# A Nanobody Against a Pseudomonadota DNA-Binding Protein

A phenylalanine projects from a helix of the target, a DNA-binding protein from Pseudomonadota, with acidic and basic side chains close by. This study compared nanobody variants directed at that ring and its surroundings. All structures and effects on binding were computed, and none was measured.

Target sequence: MKKYTELDRIIMEKIGVTPIPFHLLFSHDDIPAECKKIAMKEGKSEPFRILDRRLQALRKAGNIRSTSKGWVRT

Starting nanobody: QVQLQESGGGLVQAGGSLRLSCTTSGFTNSNFALSWFRQAPGEEREFVGRIFAANSNTRYADSVKGRFTISRDNAKNTFYLQMNSLKTEDTAVYYCAAVQFGLQVDYWGQGTQVTVSS

Predicted starting complex, target first:
């Protein structure tokens, strides 16, 4: 999982106790930039899909959870 | 169920303008992205632009920046692709597509042909 380590680290820095929705996570310069690098390497058409996939992985791992107002730390 | 339907394609002369529509139904919230793609004969599908439903944040391919604009009419559940200064290389079938965040499910319209003549 080393190719997502930097992105996951940045995501976890942004997610705390206050809910943050997807579109606000993607509005930070560092998240879209890292997603773009990964999307290009994987041949994916849209960087936001990388973010969505990593959020799901972090949720399944128990690090974060989804609420109606956005993502929060577990 | 999410459904997308494109319309507004046709024949237009180079330098002209055309507005495509993507009528949406079945979305229960704004947690999705709506994208436009195009595919010319013998070519791979190409990203054109994207809008986030929640905040109208947009992104465009370099080949169309400054010429194409995505907008929406919430009352009609419709997104638009305004295409200005059209070139013959813009000739393609144009598709709208959507992704609901968290589900990673792609919804696609049927496509609408745009033909730009010189």
């Amino acid at each position: 999982m080393k190719k997502y380590t930097e992105l996951d680290r940045i995501i976890m820095e942004k997610i705390g106790v206050t809910p943050i929705p997807f579109h606000l996570l993607f509005s930070h310069d560092d998240i879209p930039a890292e997603c773009k690098k990964i999307a290009m390497k994987e041949g994916k058409s849209e960087p936001f899909r990388i973010l969505d996939r990593r959020l799901q992985a972090l949720r399944k791992a128990g690090n974060i959870r989804s609420t109606s107002k956005g993502w929060v730390r577990t | 169920q999410v459904q997308l339907q494109e319309s507004g394609g046709g024949l237009v002369q180079a330098g002209g303008s055309l507005r495509l529509s993507c009528t949406t139904s079945g979305f229960t919230n704004s947690n999705f992205a709506l994208s436009w793609f195009r595919q010319a004969p013998g070519e791979e599908r190409e990203f054109v632009g994207r809008i986030f439903a929640a905040n109208s944040n947009t992104r465009y391919a370099d080949s169309v920046k400054g010429r194409f604009t995505i907008s929406r009419d919430n009352a009609k559940n419709t997104f638009y692709l305004q295409m200005n200064s059209l070139k013959t290389e813009d000739t393609a079938v144009y598709y709208c597509a959507a992704v609901q965040f968290g589900l990673q499910v792609d919804y696609w319209g049927q496509g609408t042909q745009v033909t730009v003549s010189s």

Numbering runs sequentially along each chain, without an antibody scheme. In the starting model, target Phe48 lay against binder Ala33, Arg50, Phe52, Val99 and Phe101. Each round changed the baseline, the best design up to that point.

## Round 1: G102L + L103T

In the binder's CDR3 loop, the Gly102 backbone hydrogen-bonded to target Asp52 and Gln56, while Leu103 had no consistent partner. Predicted affinity fell sharply. The variant could not be placed reliably on the target; leucine may have crowded the backbone bonds, although either change could have been responsible.

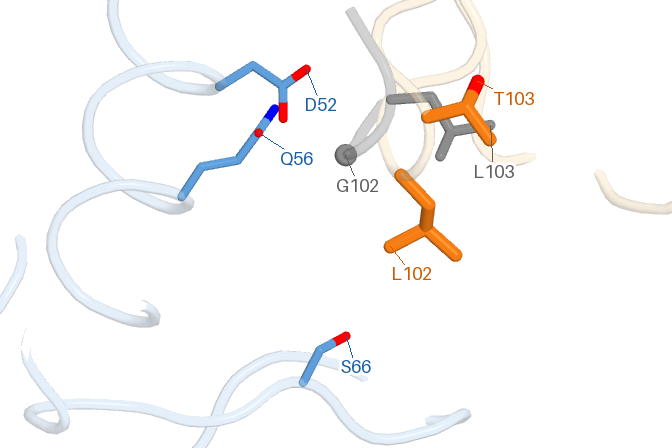
G102L + L103T overlaid on the baseline pose near target Asp52, Gln56 and Ser66, with old side chains gray, new ones orange and target residues blue. Here and below, any dashes link polar atoms that lie close in one sampled model; the description keeps to bonds found in a majority of the models.

## Round 2: F101L + D106K

Binder Phe101 rested against target Phe22, Phe48 and Asp52, and binder Asp106 formed a salt bridge with target Arg49. The modelled interaction became much weaker, with no dependable binding geometry. Both the lost ring and a positive charge facing arginine were plausible causes.

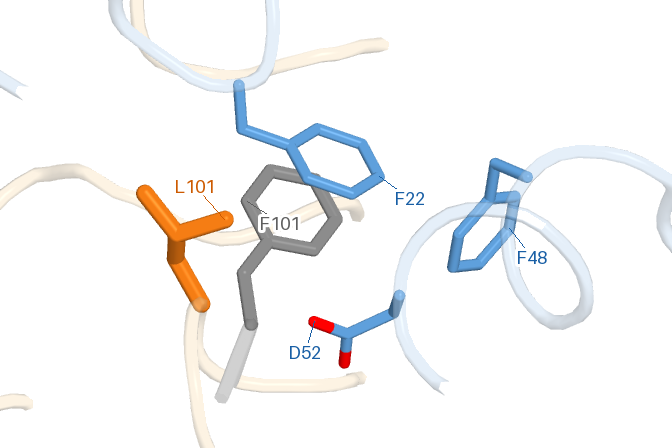
F101L overlaid on the baseline pose beside target Phe22, Phe48 and Asp52.

## Round 3: V99F + Q104D

Binder Val99 touched target Phe48, whereas binder Gln104 only grazed target Asp52, Arg53 and Gln56. The pair was predicted to boost binding and entered the baseline.

Phe99 kept the Phe48 contact and also reached target Arg49 and Asp52. Asp104, however, put a negative charge near that same aspartate. The broader packing of the ring probably outweighed the repulsion.

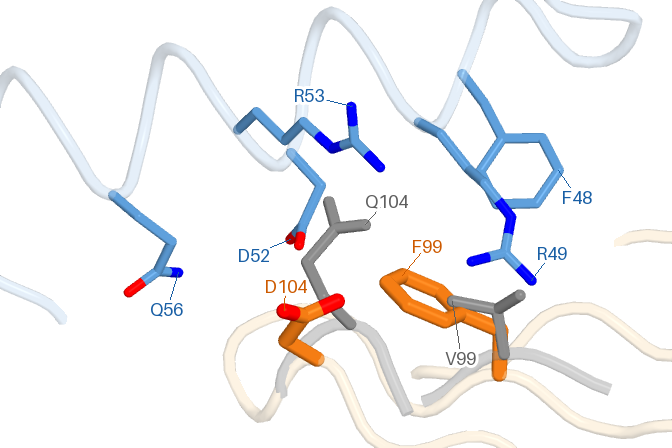
V99F + Q104D with target Phe48, Arg49, Asp52, Arg53 and Gln56.

## Round 4: G102F

Binder Gly102, bonded through its backbone to target Asp52 and Gln56, was changed alone. Predicted affinity dropped steeply. Phe102 nevertheless retained those bonds and added packing against target Arg59, Ser66 and Trp71. The contacts did not explain the loss, though accommodating the ring may have strained the loop.

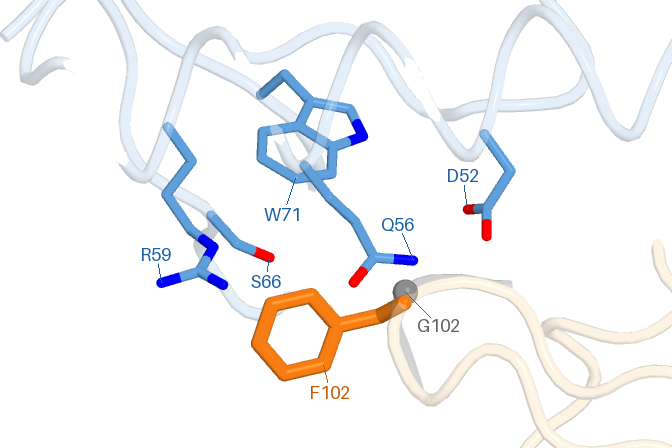
G102F with target Asp52, Gln56, Arg59, Ser66 and Trp71.

## Round 5: R59I

The binder's own Arg59, in CDR2, formed a salt bridge with target Glu46 and a hydrogen bond to the backbone of target Ser45. Isoleucine was predicted to diminish binding greatly, and the complex became uncertain. A short hydrocarbon side chain can supply neither interaction, which suggested that this target loop needed a long, positively charged partner.

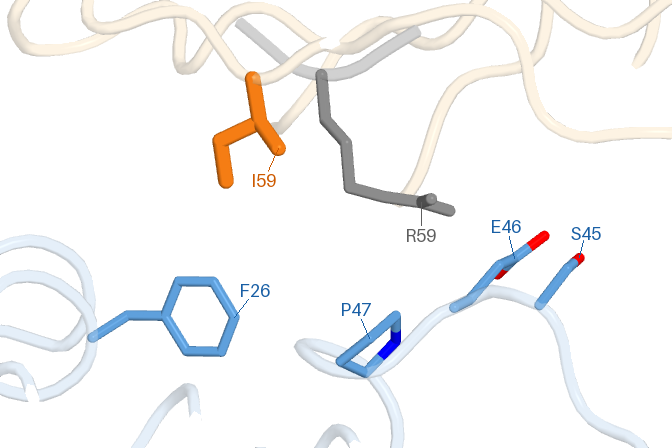
R59I with target Phe26, Ser45, Glu46 and Pro47.

## Round 6: F99I + G102S

Binder Phe99 lay across target Phe48, Arg49 and Asp52, and binder Gly102 made its backbone bonds to Asp52 and Gln56. With both replaced, the modelled interaction weakened severely. No trustworthy arrangement emerged. Isoleucine probably covered less of the helix than the ring had, but serine's share could not be separated.

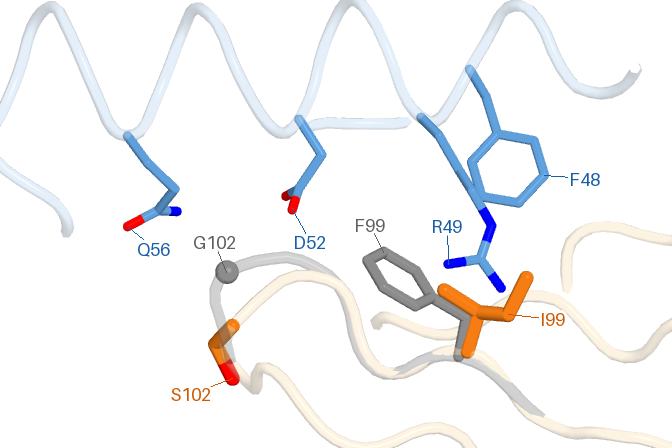
F99I + G102S overlaid on the baseline pose near target Phe48, Arg49, Asp52 and Gln56.

## Round 7: N55T + D104N

Binder Asn55 leaned on target His23, and binder Asp104 sat near the like charge of target Asp52. A large fall in predicted affinity followed, leaving the new contacts unresolved. Removing a repulsive charge would ordinarily help, so branched threonine may have disturbed CDR2, but neither change was tested alone.

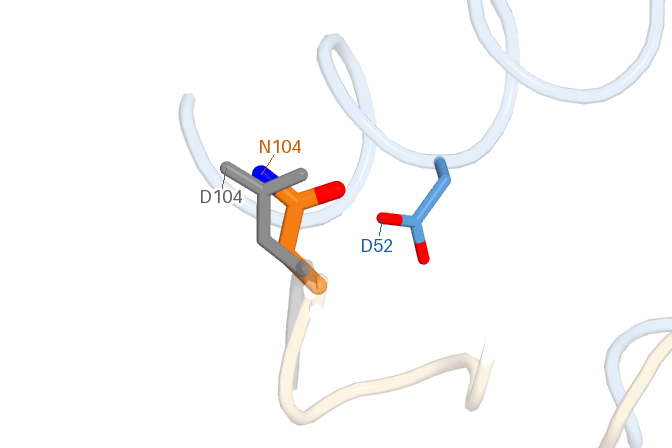
D104N overlaid on the baseline pose beside target Asp52.

## Round 8: D106N

Binder Asp106, the salt-bridge partner of target Arg49, became its neutral amide. This alone was predicted to diminish binding substantially, and the nanobody found no convincing placement. Because asparagine is nearly the same size as aspartate, the missing charge was the likely cause.

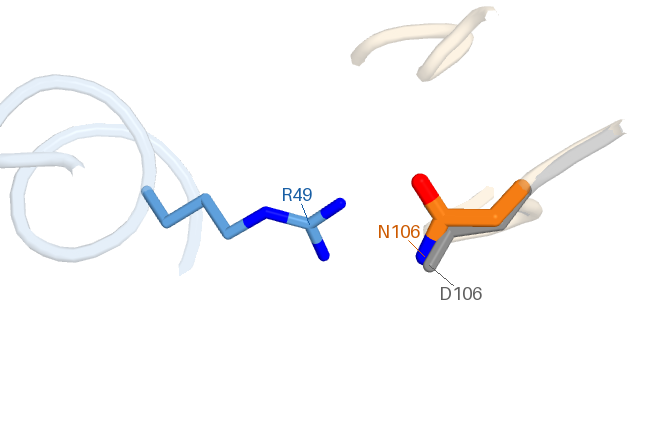
D106N overlaid on the baseline pose beside target Arg49.

## Round 9: N55G + G102N

Binder Asn55 contacted target His23, while the backbone of binder Gly102 engaged target Asp52 and Gln56. The modelled interaction got stronger, and both changes were carried forward.

Gly55 hardly reached His23. Asn102 kept the backbone bond to Asp52, lost the one to Gln56 and settled against target Trp71; elsewhere, binder Arg59 gained packing with target Glu46. A modest polar side chain may have fitted where phenylalanine had not, though glycine could also have relaxed CDR2.

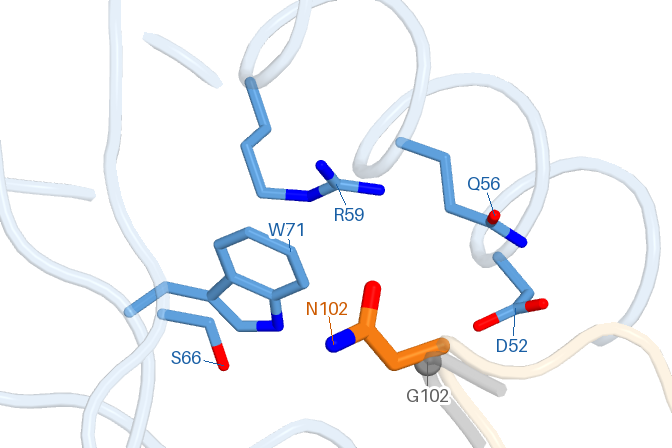
G102N with target Asp52, Gln56, Arg59, Ser66 and Trp71.

## Round 10: D104Q

Binder Asp104, still close to target Asp52, reverted to the starting glutamine. Predicted affinity rose, and this variant became the baseline.

Gln104 hydrogen-bonded to Asp52 and lay against target Gln56, while binder Asn102 gained backbone and side-chain bonds to Gln56. Exchanging a repelling charge for a hydrogen-bond donor probably organized this polar patch. The result also pointed to V99F as the useful change in round 3.

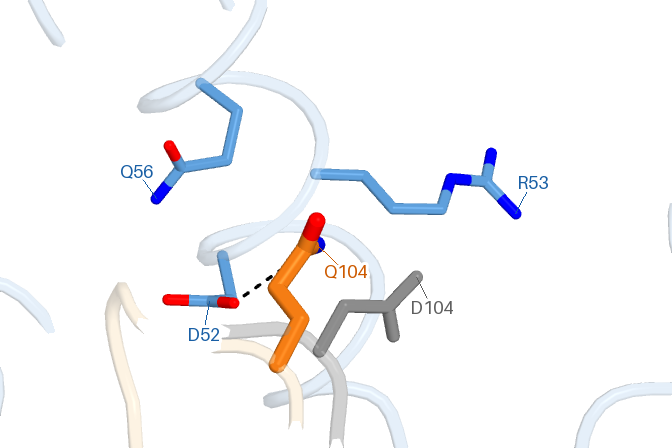
D104Q with target Asp52, Arg53 and Gln56.

## Round 11: R50G

Binder Arg50 pressed against target Glu46 and Phe48 and formed a salt bridge with the glutamate. Without its side chain, the modelled interaction was far weaker and its geometry doubtful. Glycine presumably gave up both the charge pairing and some cover for the ring.

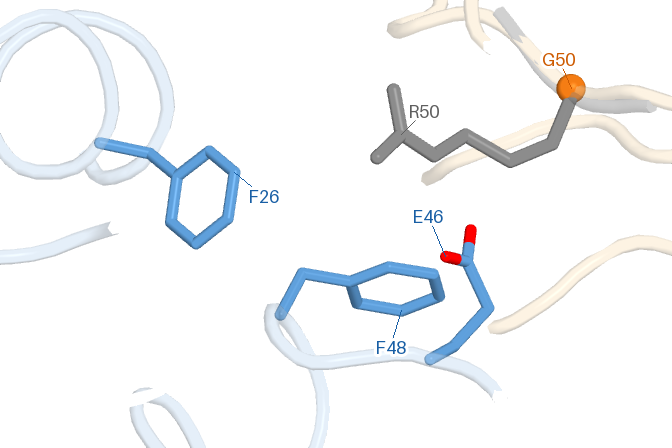
R50G overlaid on the baseline pose near target Phe26, Glu46 and Phe48.

## Round 12: F52M + F99L

Binder Phe52 nestled among target His23, Phe26 and Phe48, and binder Phe99 met target Phe48, Arg49 and Asp52. Predicted affinity fell markedly, and no contacts could be assigned with confidence. Both replacements were hydrophobic, hinting that a flat aromatic shape mattered at one position or both.

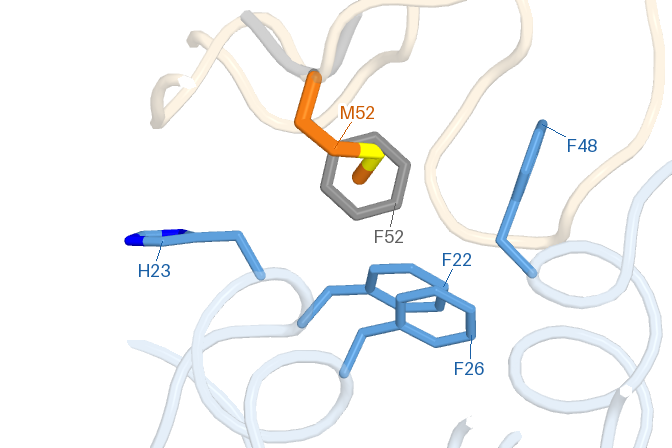
F52M overlaid on the baseline pose near target Phe22, His23, Phe26 and Phe48.

## Round 13: R50S + F101L

Binder Arg50 spanned target Glu46 and Phe48, while binder Phe101 touched target Phe22 and Phe48. Together the changes were predicted to diminish binding severely. The model gave no clear orientation. Serine was probably too short to stand in for arginine, and the cost of leucine remained unknown, as in round 2.

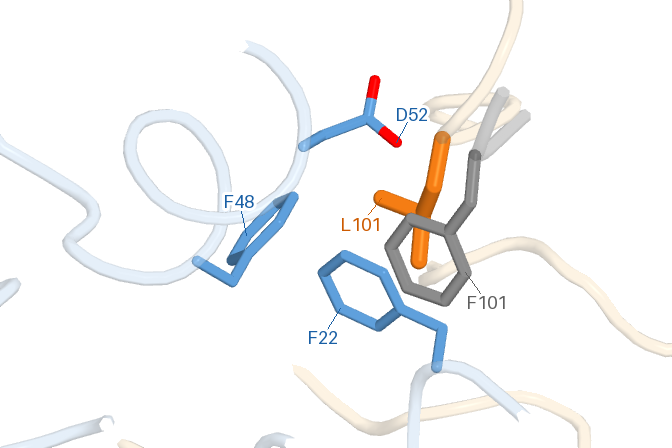
F101L overlaid on the baseline pose near target Phe22, Phe48 and Asp52.

## Round 14: F52E + F101Y

Binder Phe52 and Phe101 both touched target Phe48, the former also meeting target His23 and Phe26 and the latter target Phe22. The modelled interaction grew much weaker and lacked a credible structure. Burying a carboxylate among rings was probably costly, and the tyrosine hydroxyl may have added to the penalty.

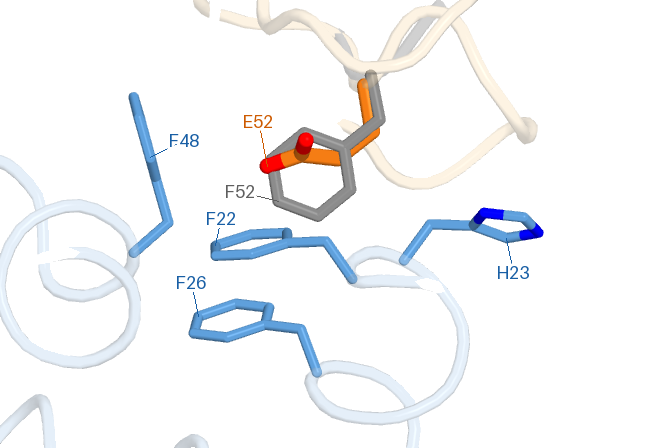
F52E overlaid on the baseline pose near target Phe22, His23, Phe26 and Phe48.

## Round 15: R50K + N102Y

Binder Arg50 engaged target Glu46 and Phe48; binder Asn102 hydrogen-bonded to target Asp52, Gln56 and Ser66 and touched Trp71. Predicted affinity fell far below the baseline, with no reliable placement. Tyrosine echoed the other bulky substitutions at 102, but lysine, which lacks arginine's flat guanidinium group, could also have contributed.

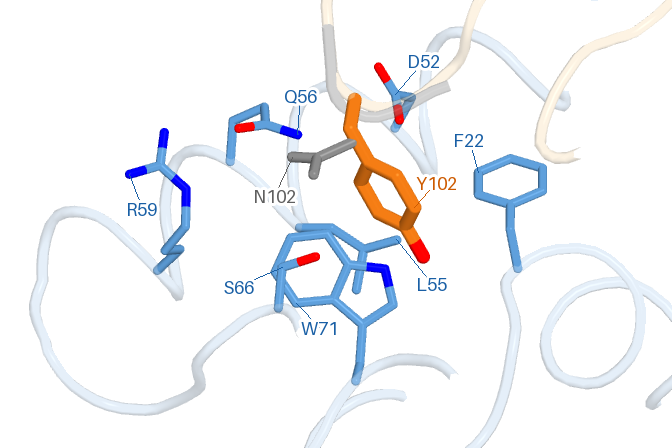
N102Y overlaid on the baseline pose near target Asp52, Gln56, Ser66 and Trp71.

## Round 16: F101Y + D106Q

Binder Phe101 sat against target Phe22 and Phe48, and binder Asp106 paired with target Arg49. The combination was predicted to diminish binding greatly and left the interface undefined. Given round 8, the lost charge may have sufficed, so tyrosine's own effect stayed open.

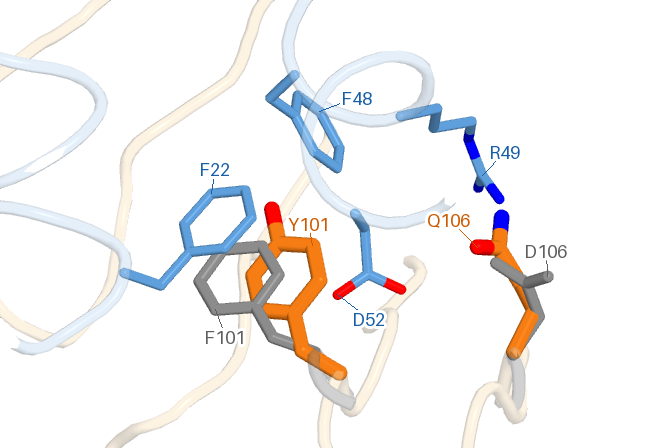
F101Y + D106Q overlaid on the baseline pose near target Phe22, Phe48, Arg49 and Asp52.

## The final design and what the target favored

The best design came from round 10 and differed from the start by N55G + V99F + G102N. Its predicted binding was far stronger, although the interface was modelled with only moderate confidence.

Final nanobody: QVQLQESGGGLVQAGGSLRLSCTTSGFTNSNFALSWFRQAPGEEREFVGRIFAAGSNTRYADSVKGRFTISRDNAKNTFYLQMNSLKTEDTAVYYCAAFQFNLQVDYWGQGTQVTVSS

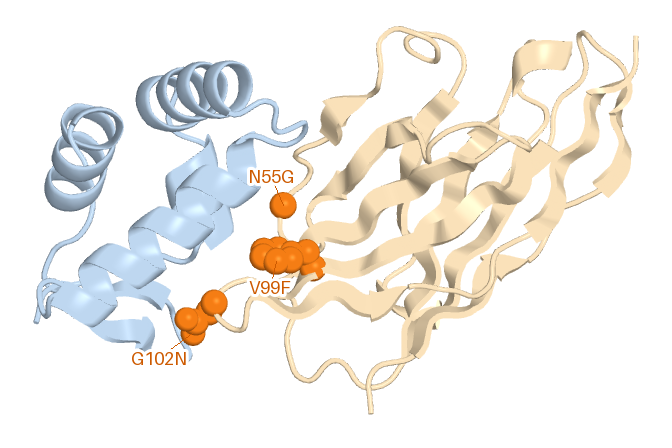
The final complex, with the target pale blue, the binder pale orange and side chains that differ from the start as orange spheres.

The predictions favored surrounding target Phe48 with phenylalanines at binder positions 52, 99 and 101, although these were only ever changed alongside other positions. Single changes supported the flanking charge pairs: binder Arg50 and Arg59 with target Glu46, and binder Asp106 with target Arg49. Near target Asp52 and Gln56, the best model used neutral amides, binder Asn102 and Gln104.

The predictions argued against removing those charge pairs, replacing the phenylalanines, placing an acid at 104 or putting a bulky side chain at 102, even one that added contacts.